Scientist: This site on the U6 snRNA-associated Sm-like protein LSm3 mixes hydrophobic side chains on its strands with charged groups nearby. How can a helical minibinder cover the oily surface while accommodating the charges?

The target is: MADVREGHAVGGDIEEPLDLVRLSLDERLYVKMRNDRELTGRLHGFDQHLNMIMSEVEETVTTLELDEETFEEIYRTTQRTIPMIFIRGDGVILISPSPLRQGHK

The starting binder is: SPEEEKRRRKRALELFVRLLRKQGPLFTEEDRKKLRSLVGALVATVREAKRRGGDYSEFEPGFKEVFMRLYGMPPEEAEEAARNI

A model of the two together, with the target as the first chain:
């Protein structure tokens, strides 16, 4: 169990992504997903595949649109709050702790 | 502290139950497999806490419901499984 790991990119003192996730239980966690989805929310559970359940989630989705009059690329962001979400681990690109830990509670 | 850990586990279990009640019909079988993996992780932590003397009997109704909704167990089997964690 402890030695069942997936490949990951890890910096600093944290050796594995699962160590970071364990430290974030009941705290806010930033999760970068596929398709330009970003999630920040309170982490309630995870497994070795980075499947997760979170609450009080703020979702930001960035889409690229083409202005057909000017041919300029326009990036549009949409934000919403999701009370609870199940996150599939195979869609996770990056995980980061909340920078607001000391002021958040 | 053991009490904070128990509260976190209780919140996680309650969230699983709410997810299954409200979003369960939308989950694919692949989603259900991953949810079962997540529940298994929670069960493992509860088992370890019980081995160390913790009382988790109040969790049994929630686990029963998860076992029924996510594992397809009949009510009697789900209740027994929840007791035997």
């Amino acid at each position: 169990m402890a030695d069942v790991r997936e490949g990951h990119a890890v910096g600093g003192d944290i050796e594995e992504p699962l160590d970071l996730v364990r430290l974030s239980l009941d705290e806010r966690l930033y999760v970068k997903m596929r398709n330009d989805r970003e999630l920040t929310g309170r982490l309630h559970g995870f497994d070795q595949h980075l499947n997760m359940i979170m609450s009080e989630v703020e979702e930001t989705v960035t889409t690229l649109e083409l202005d057909e009059e000017t041919f300029e690329e326009i990036y549009r962001t949409t934000q919403r709050t999701i009370p609870m979400i199940f996150i599939r681990g195979d869609g996770v690109i990056l995980i980061s702790p909340s920078p607001l830990r000391q002021g958040h509670k | 502290s053991p009490e904070e850990e128990k509260r976190r586990r209780k919140r996680a279990l309650e969230l699983f139950v709410r997810l299954l009640r409200k979003q369960g019909p939308l989950f694919t079988e692949e989603d259900r497999k991953k949810l079962r993996s997540l529940v298994g992780a929670l069960v493992a932590t509860v088992r370890e806490a019980k081995r160390r003397g913790g009382d988790y009997s109040e969790f049994e109704p929630g686990f029963k419901e998860v076992f029924m909704r996510l594992y397809g167990m009949p009510p009697e089997e789900a209740e027994e499984a929840a007791r035997n964690i």

Colleague: All the structures and binding effects here are predictions, and none of these binders has been made or assayed. In the starting model, binder helix 1 lies against the target's His44, Ile53 and Met84, while helix 2 meets its Phe46, Asp47, Asn51, Phe86 and Arg88. Each variant is compared with the current lead, initially this design.

Scientist: What does A12L do?

Colleague: It is predicted to be strongly deleterious. Ala12 in binder helix 1 rests against target His44, and with the larger leucine no reliable binding arrangement emerges. The contacts don't reveal why. The starting design stays.

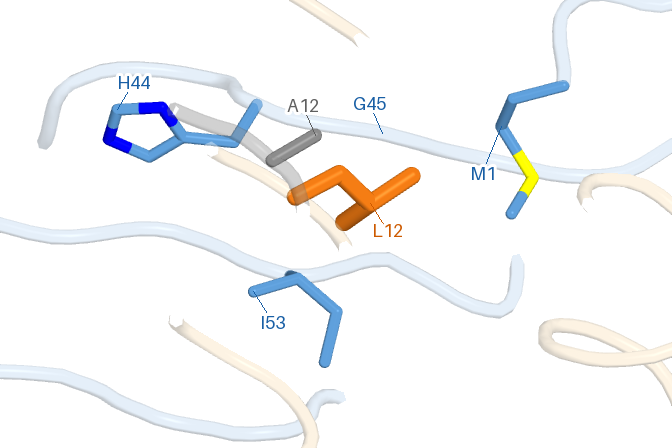
A12L near target His44, Gly45 and Ile53, with the old side chain gray, the new one orange and target residues blue. In every panel, a dashed line is a polar contact in that particular model; the text goes by what most predictions agree on, which may be fewer bonds.

Scientist: What about A12Y/F16V/K34M?

Colleague: That combination is predicted to be very harmful. It puts a large ring beside target His44, shrinks the helix 1 side chain touching target Ile53, and removes the helix 2 charge that pairs with target Asp90. The binder's placement becomes uncertain, and no single edit can be blamed.

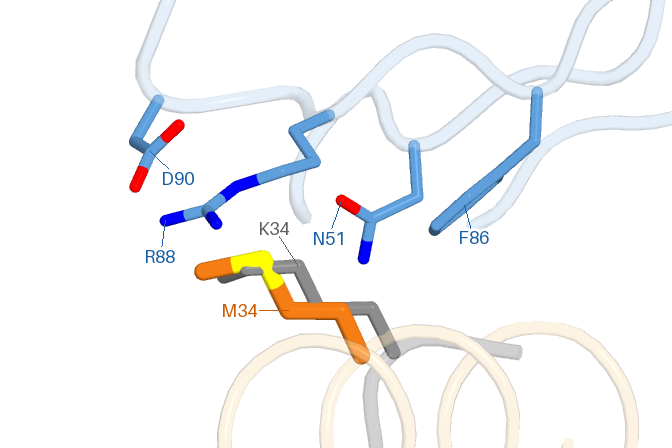
K34M beside target Asn51, Phe86, Arg88 and Asp90.

Scientist: How does L15Y/K34V/A41K fare?

Colleague: A large deleterious effect is predicted. Binder Leu15, on helix 1, nestles among target His44, Ile53 and Met84, where tyrosine may fit poorly. Valine cannot keep the Lys34 salt bridge, and a long, charged lysine replaces helix 2's Ala41, which only grazes target Phe46 and Asp47. Their effects can't be separated.

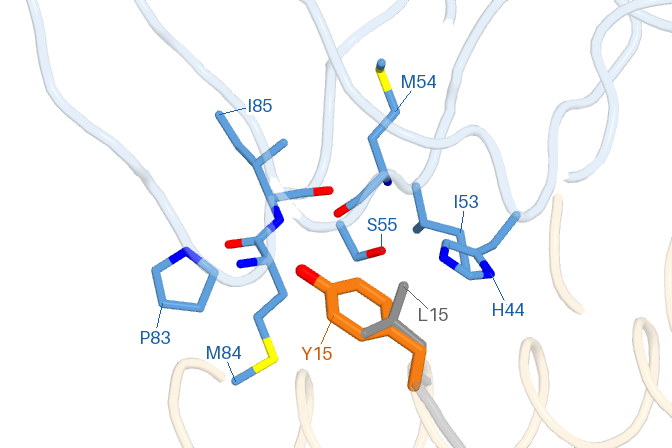
L15Y overlaid on the earlier pose, near target His44, Ile53 and Met84.

Scientist: And L15S/L19V/S37Q?

Colleague: It is predicted to be severely harmful, with no dependable pose. Both helix 1 leucines touch target Met84, so shortening them plausibly uncovers hydrophobic surface. On helix 2, Ser37 hydrogen bonds to target Asp47, a geometry the longer glutamine may not reproduce.

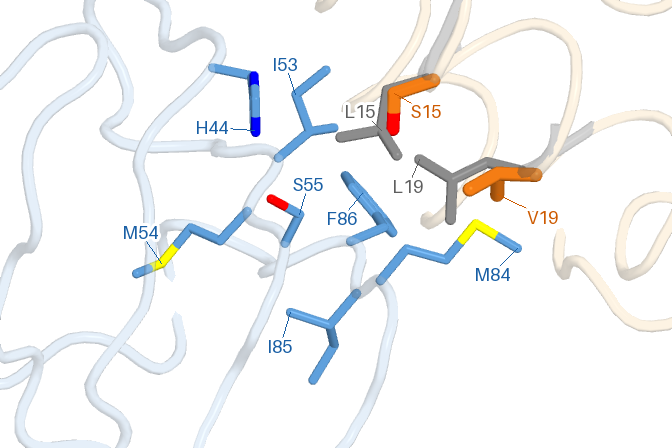
L15S/L19V overlaid on the earlier pose, near target His44, Ile53, Met84 and Phe86.

Scientist: What happens with D31Y?

Colleague: This edit alone is predicted to be highly deleterious. Asp31 on binder helix 2 touches target Phe86 and forms a salt bridge with target Arg88. Tyrosine removes the charge and adds bulk, and either might explain why the binder no longer settles into a clear position.

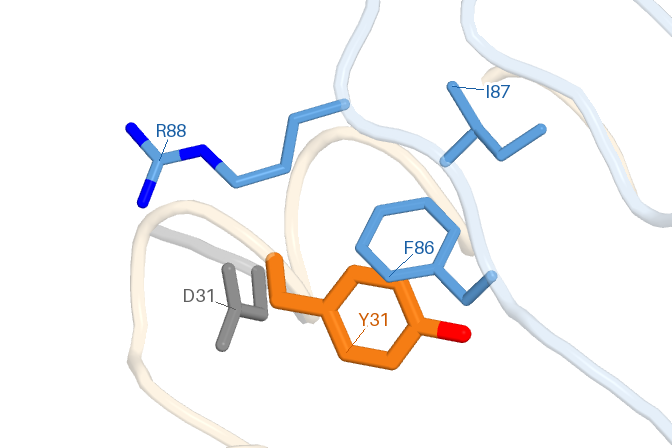
D31Y overlaid on the earlier pose, near target Phe86, Ile87 and Arg88.

Scientist: How about K34R?

Colleague: It is predicted to be very harmful. Binder Lys34 lies along target Asn51, Phe86 and Arg88 and pairs with Asp90. Arginine keeps the positive charge, yet yields no trustworthy complex. Perhaps its broad guanidinium group is hard to accommodate there.

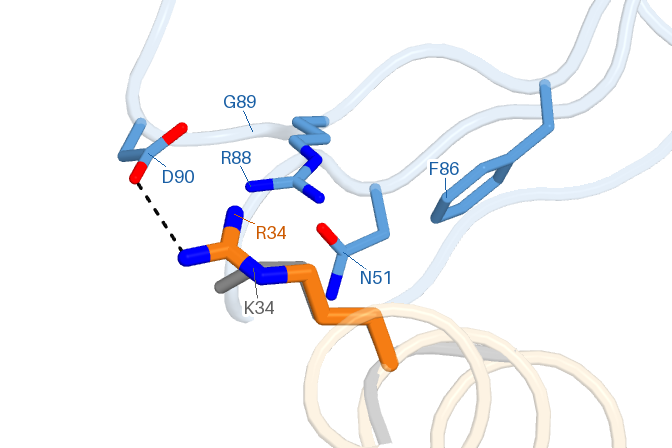
K34R beside target Asn51, Phe86, Arg88 and Asp90.

Scientist: What comes of A12F/L15A/L38F?

Colleague: Together they are predicted to be strongly deleterious. Leu38 on binder helix 2 sits among target Phe46, Asp47, Asn51, Met52 and Phe86, where a rigid ring could cause crowding. The other edits redistribute bulk over target His44, so the cause remains open.

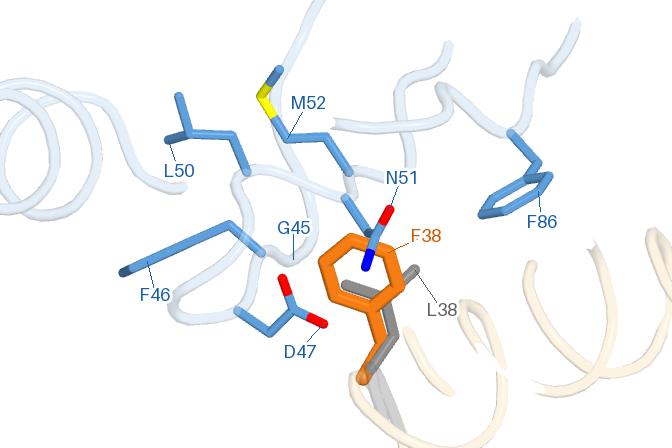
L38F overlaid on the earlier pose, near target Phe46, Asp47, Asn51, Met52 and Phe86.

Scientist: And L15V/L19A/D31F?

Colleague: The prediction is a very harmful change, with the docking unresolved. The variant trims both binder leucines that meet target Met84 and removes the carboxylate facing target Arg88. Lost packing and lost charge pairing could both contribute.

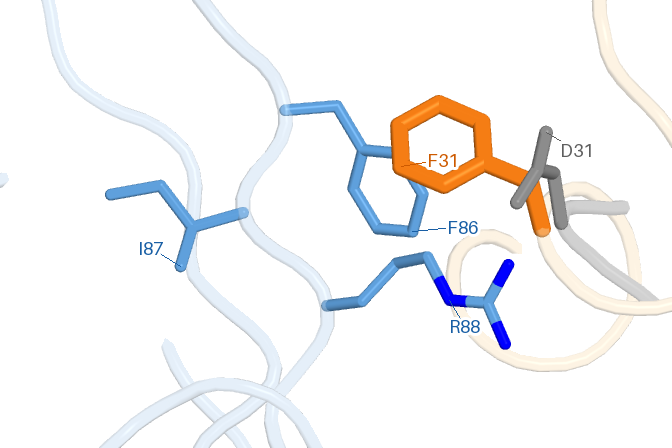
D31F overlaid on the earlier pose, near target Phe86, Ile87 and Arg88.

Scientist: What does L35F do?

Colleague: It is predicted to be severely deleterious. Leu35 on binder helix 2 leans on target Phe86. Aromatic rings can pack well together, but no convincing pose appears here, which suggests the space suits leucine's smaller, branched shape.

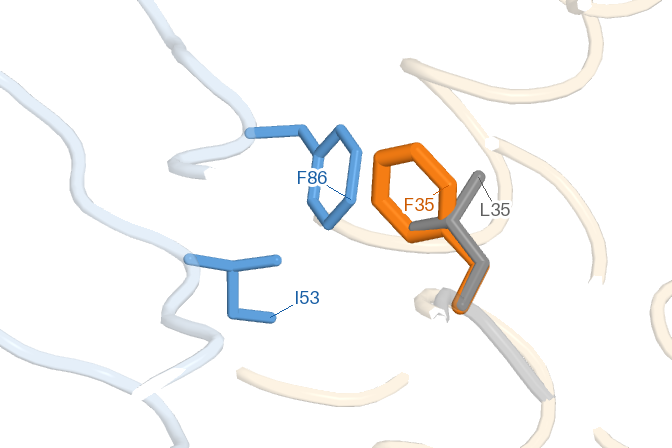
L35F overlaid on the earlier pose, near target Ile53 and Phe86.

Scientist: How does K34D/L38Y/A41L compare?

Colleague: This set is predicted to be highly harmful, so the starting design remains the current lead. On helix 2, aspartate puts a negative charge near target Asp90, while tyrosine and leucine add bulk near target Phe46 and Asp47. Repulsion and crowding are possible, but there is no reliable complex to confirm them.

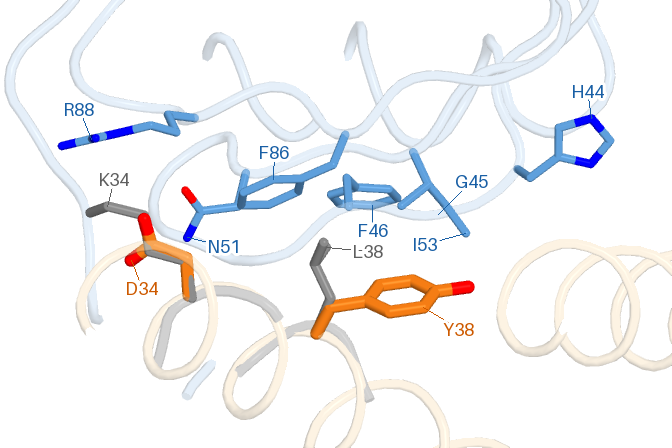
K34D/L38Y overlaid on the earlier pose, near target Phe46, Asn51, Phe86 and Arg88.

Scientist: What about A12L/K22E/T45A?

Colleague: It is predicted to be strongly beneficial, and becomes the current lead. Binder Leu12 keeps alanine's contact with target His44 and also reaches Gly45 and Ile53. Glu22 on helix 1 touches target Met84 as lysine did, while binder position 45, on helix 2, has no persistent contact before or after. Binder Leu38 gains target Ile53, and binder Asp31 loses its packing against target Phe86.

Broader hydrophobic coverage may help, but A12L alone is predicted to be very harmful. Its effect apparently depends on one or both companions, in a way the contacts don't explain.

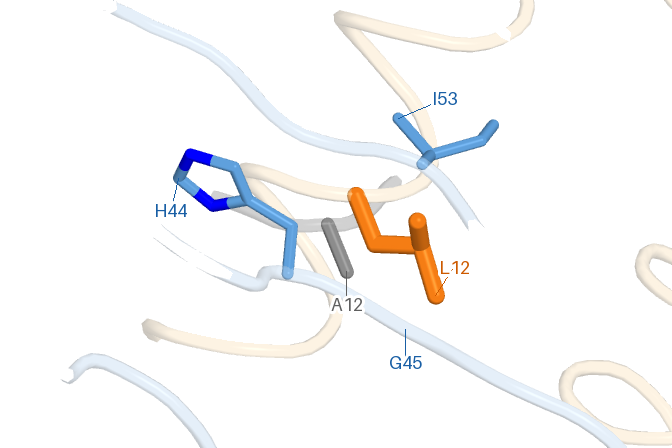
A12L beside target His44, Gly45 and Ile53.

Scientist: What does A82V do on that background?

Colleague: It is predicted to be neutral and isn't kept. Neither alanine nor valine at this helix 4 position steadily touches the target, although binder Asp31 regains its contact with target Phe86.

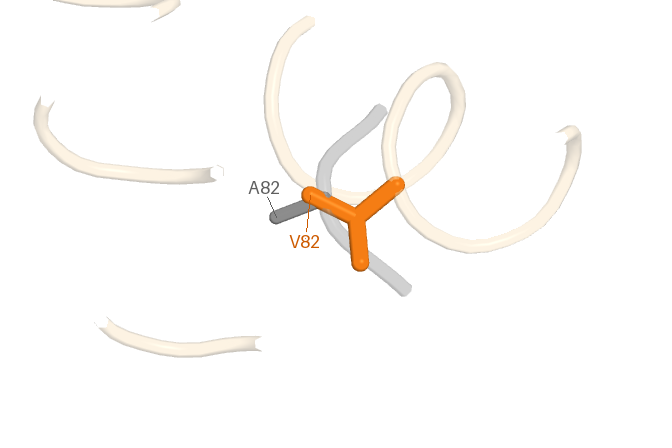
A82V, with no target residue close enough to be drawn.

Scientist: And L19V/E22I/L38Y?

Colleague: Those edits are predicted to be very deleterious, leaving the pose undetermined. Two binder residues touching target Met84 become beta-branched, which generally suits helices less well. Tyrosine also brings a ring and a hydroxyl into binder Leu38's closely surrounded site. Any of these could matter.

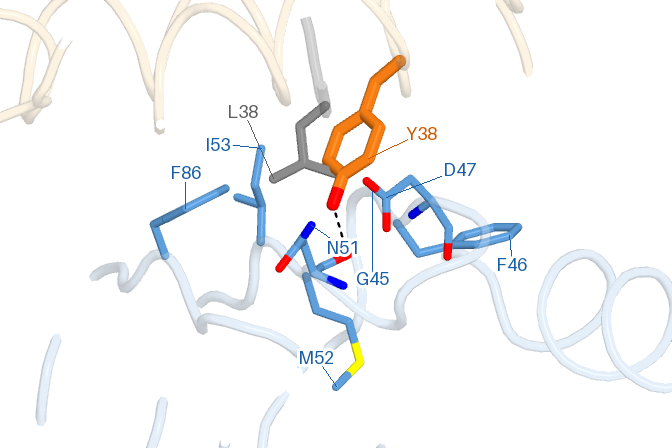
L38Y among target Phe46, Asp47, Asn51, Met52, Ile53 and Phe86.

Scientist: What happens with L38A?

Colleague: It is predicted to be severely harmful. The leucine spans target Phe46, Asp47, Asn51, Met52, Ile53 and Phe86. Alanine's methyl group probably leaves much of that space empty, and the binder has no well-defined placement.

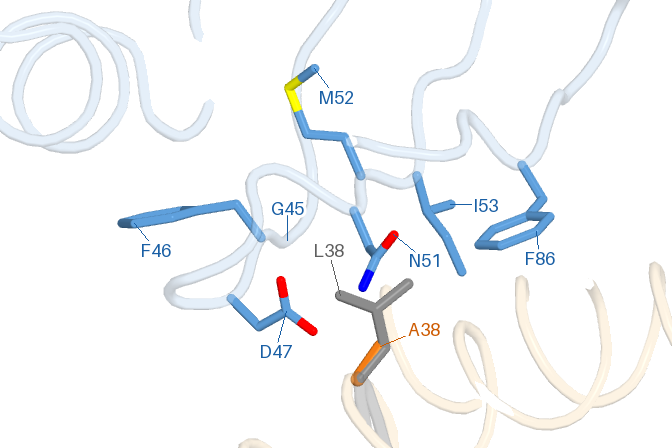
L38A overlaid on the earlier pose, near target Phe46, Asn51, Met52, Ile53 and Phe86.

Scientist: How about F16I?

Colleague: That is predicted to be helpful, and it joins the current lead. Isoleucine touches target Ile53 just as phenylalanine did, perhaps fitting more compactly. Binder Glu30 gains packing against target Arg88. Meanwhile, binder Arg8 stops touching target Asp26, and the salt bridges from binder Arg11 and Lys34 to target Asp26 and Asp90 disappear, suggesting that this design can spare them.

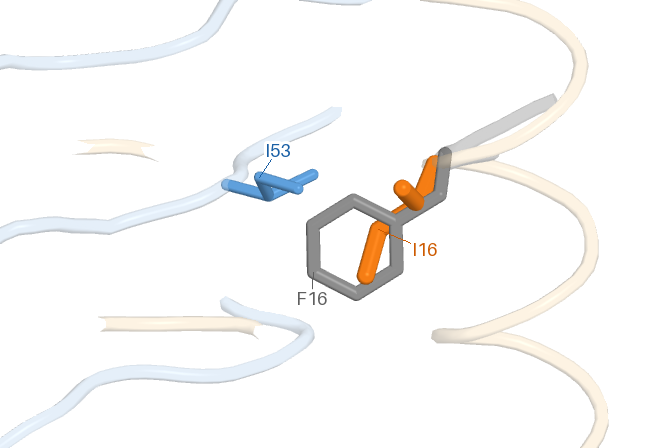
F16I beside target Ile53.

Scientist: What does K34Q change?

Colleague: It is predicted to be harmless but brings no gain, so lysine stays. That lysine lies against target Asn51, Phe86 and Arg88. Glutamine keeps the Phe86 contact and hydrogen bonds with Asn51, including through backbone, which may be an even trade.

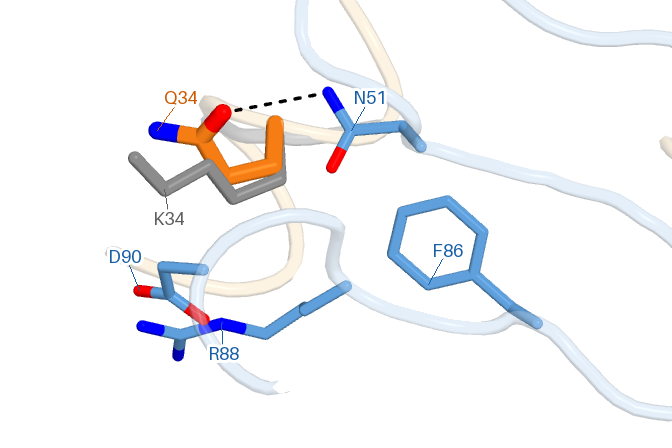
K34Q beside target Asn51, Phe86, Arg88 and Asp90.

Scientist: And R18Y/L19N/D31L?

Colleague: A strongly deleterious result is predicted, without a credible pose. Binder Leu19 now covers target Ile53, Met84, Ile85 and Phe86, an oily surface unlikely to suit asparagine. Helix 1's Arg18, which touches target Met84, is replaced too, and the salt bridge to target Arg88 loses its acidic partner. The blame can't be apportioned.

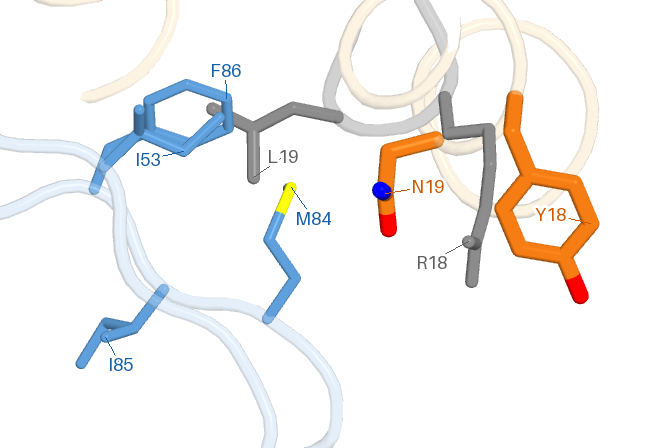
R18Y/L19N overlaid on the earlier pose, near target Ile53, Met84, Ile85 and Phe86.

Scientist: What about K34G?

Colleague: It is predicted to be neutral, and the current lead stands. Glycine gives up lysine's packing but makes a backbone hydrogen bond with target Asn51, and binder Glu30 no longer sits near the like charge of target Asp90. Those changes may offset the missing side chain.

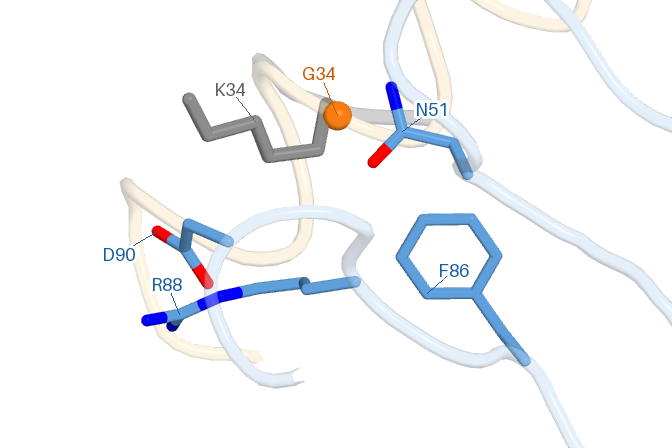
K34G beside target Asn51, Phe86, Arg88 and Asp90.

Scientist: How does L19I fare?

Colleague: The swap is predicted to be neutral and isn't carried forward. Isoleucine covers the same target Ile53, Met84, Ile85 and Phe86, consistent with its similar size and hydrophobicity. Binder Arg11 regains its salt bridge to target Asp26 but approaches the like charge of target Arg42, and binder Lys34 loses target Asn51.

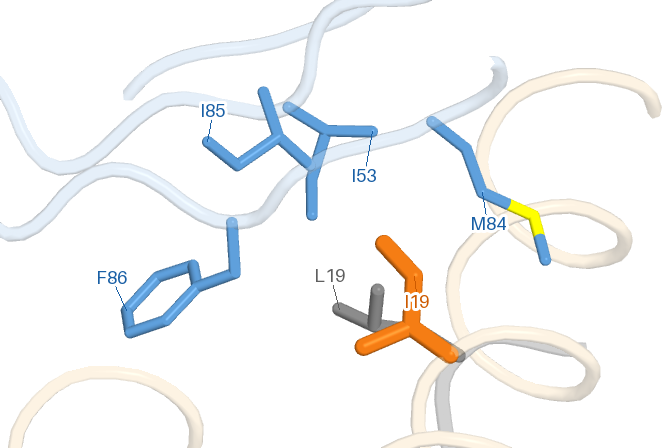
L19I beside target Ile53, Met84, Ile85 and Phe86.

Scientist: Which design ranks highest overall?

Colleague: The one carrying A12L/F16I/K22E/T45A, which has a confidently modelled interface and is predicted to be far better than the start.

Its sequence is: SPEEEKRRRKRLLELIVRLLREQGPLFTEEDRKKLRSLVGALVAAVREAKRRGGDYSEFEPGFKEVFMRLYGMPPEEAEEAARNI

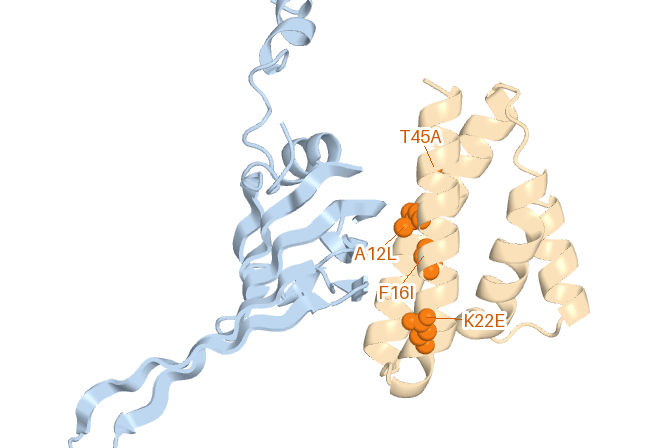
The final complex, with the target pale blue, the binder pale orange and side chains that differ from the start as orange spheres.

Scientist: So what does this target want from a binder?

Colleague: The predictions favor branched aliphatic side chains over its strands. On binder helix 1, Leu12, Leu15, Ile16 and either leucine or isoleucine at 19 cover the patch around target Ile53, with Leu12 favored only in the company of Glu22 and Ala45. On helix 2, they favor Leu35 against target Phe86, Leu38 among target Phe46, Met52 and Ile53, and Asp31 paired with target Arg88. Binder Gln23 and Ser37 add hydrogen bonds to the target's Met84 backbone and to its Asp47, though neither is varied alone.

Binder position 34 tolerates glutamine or glycine in the final background, while arginine is disfavored in the starting one. Single edits also argue against tyrosine at 31, phenylalanine at 35 and alanine at 38. Aromatic rings at 38 and smaller or polar residues at 15 and 19 look unfavorable too, although that evidence comes only from combined edits.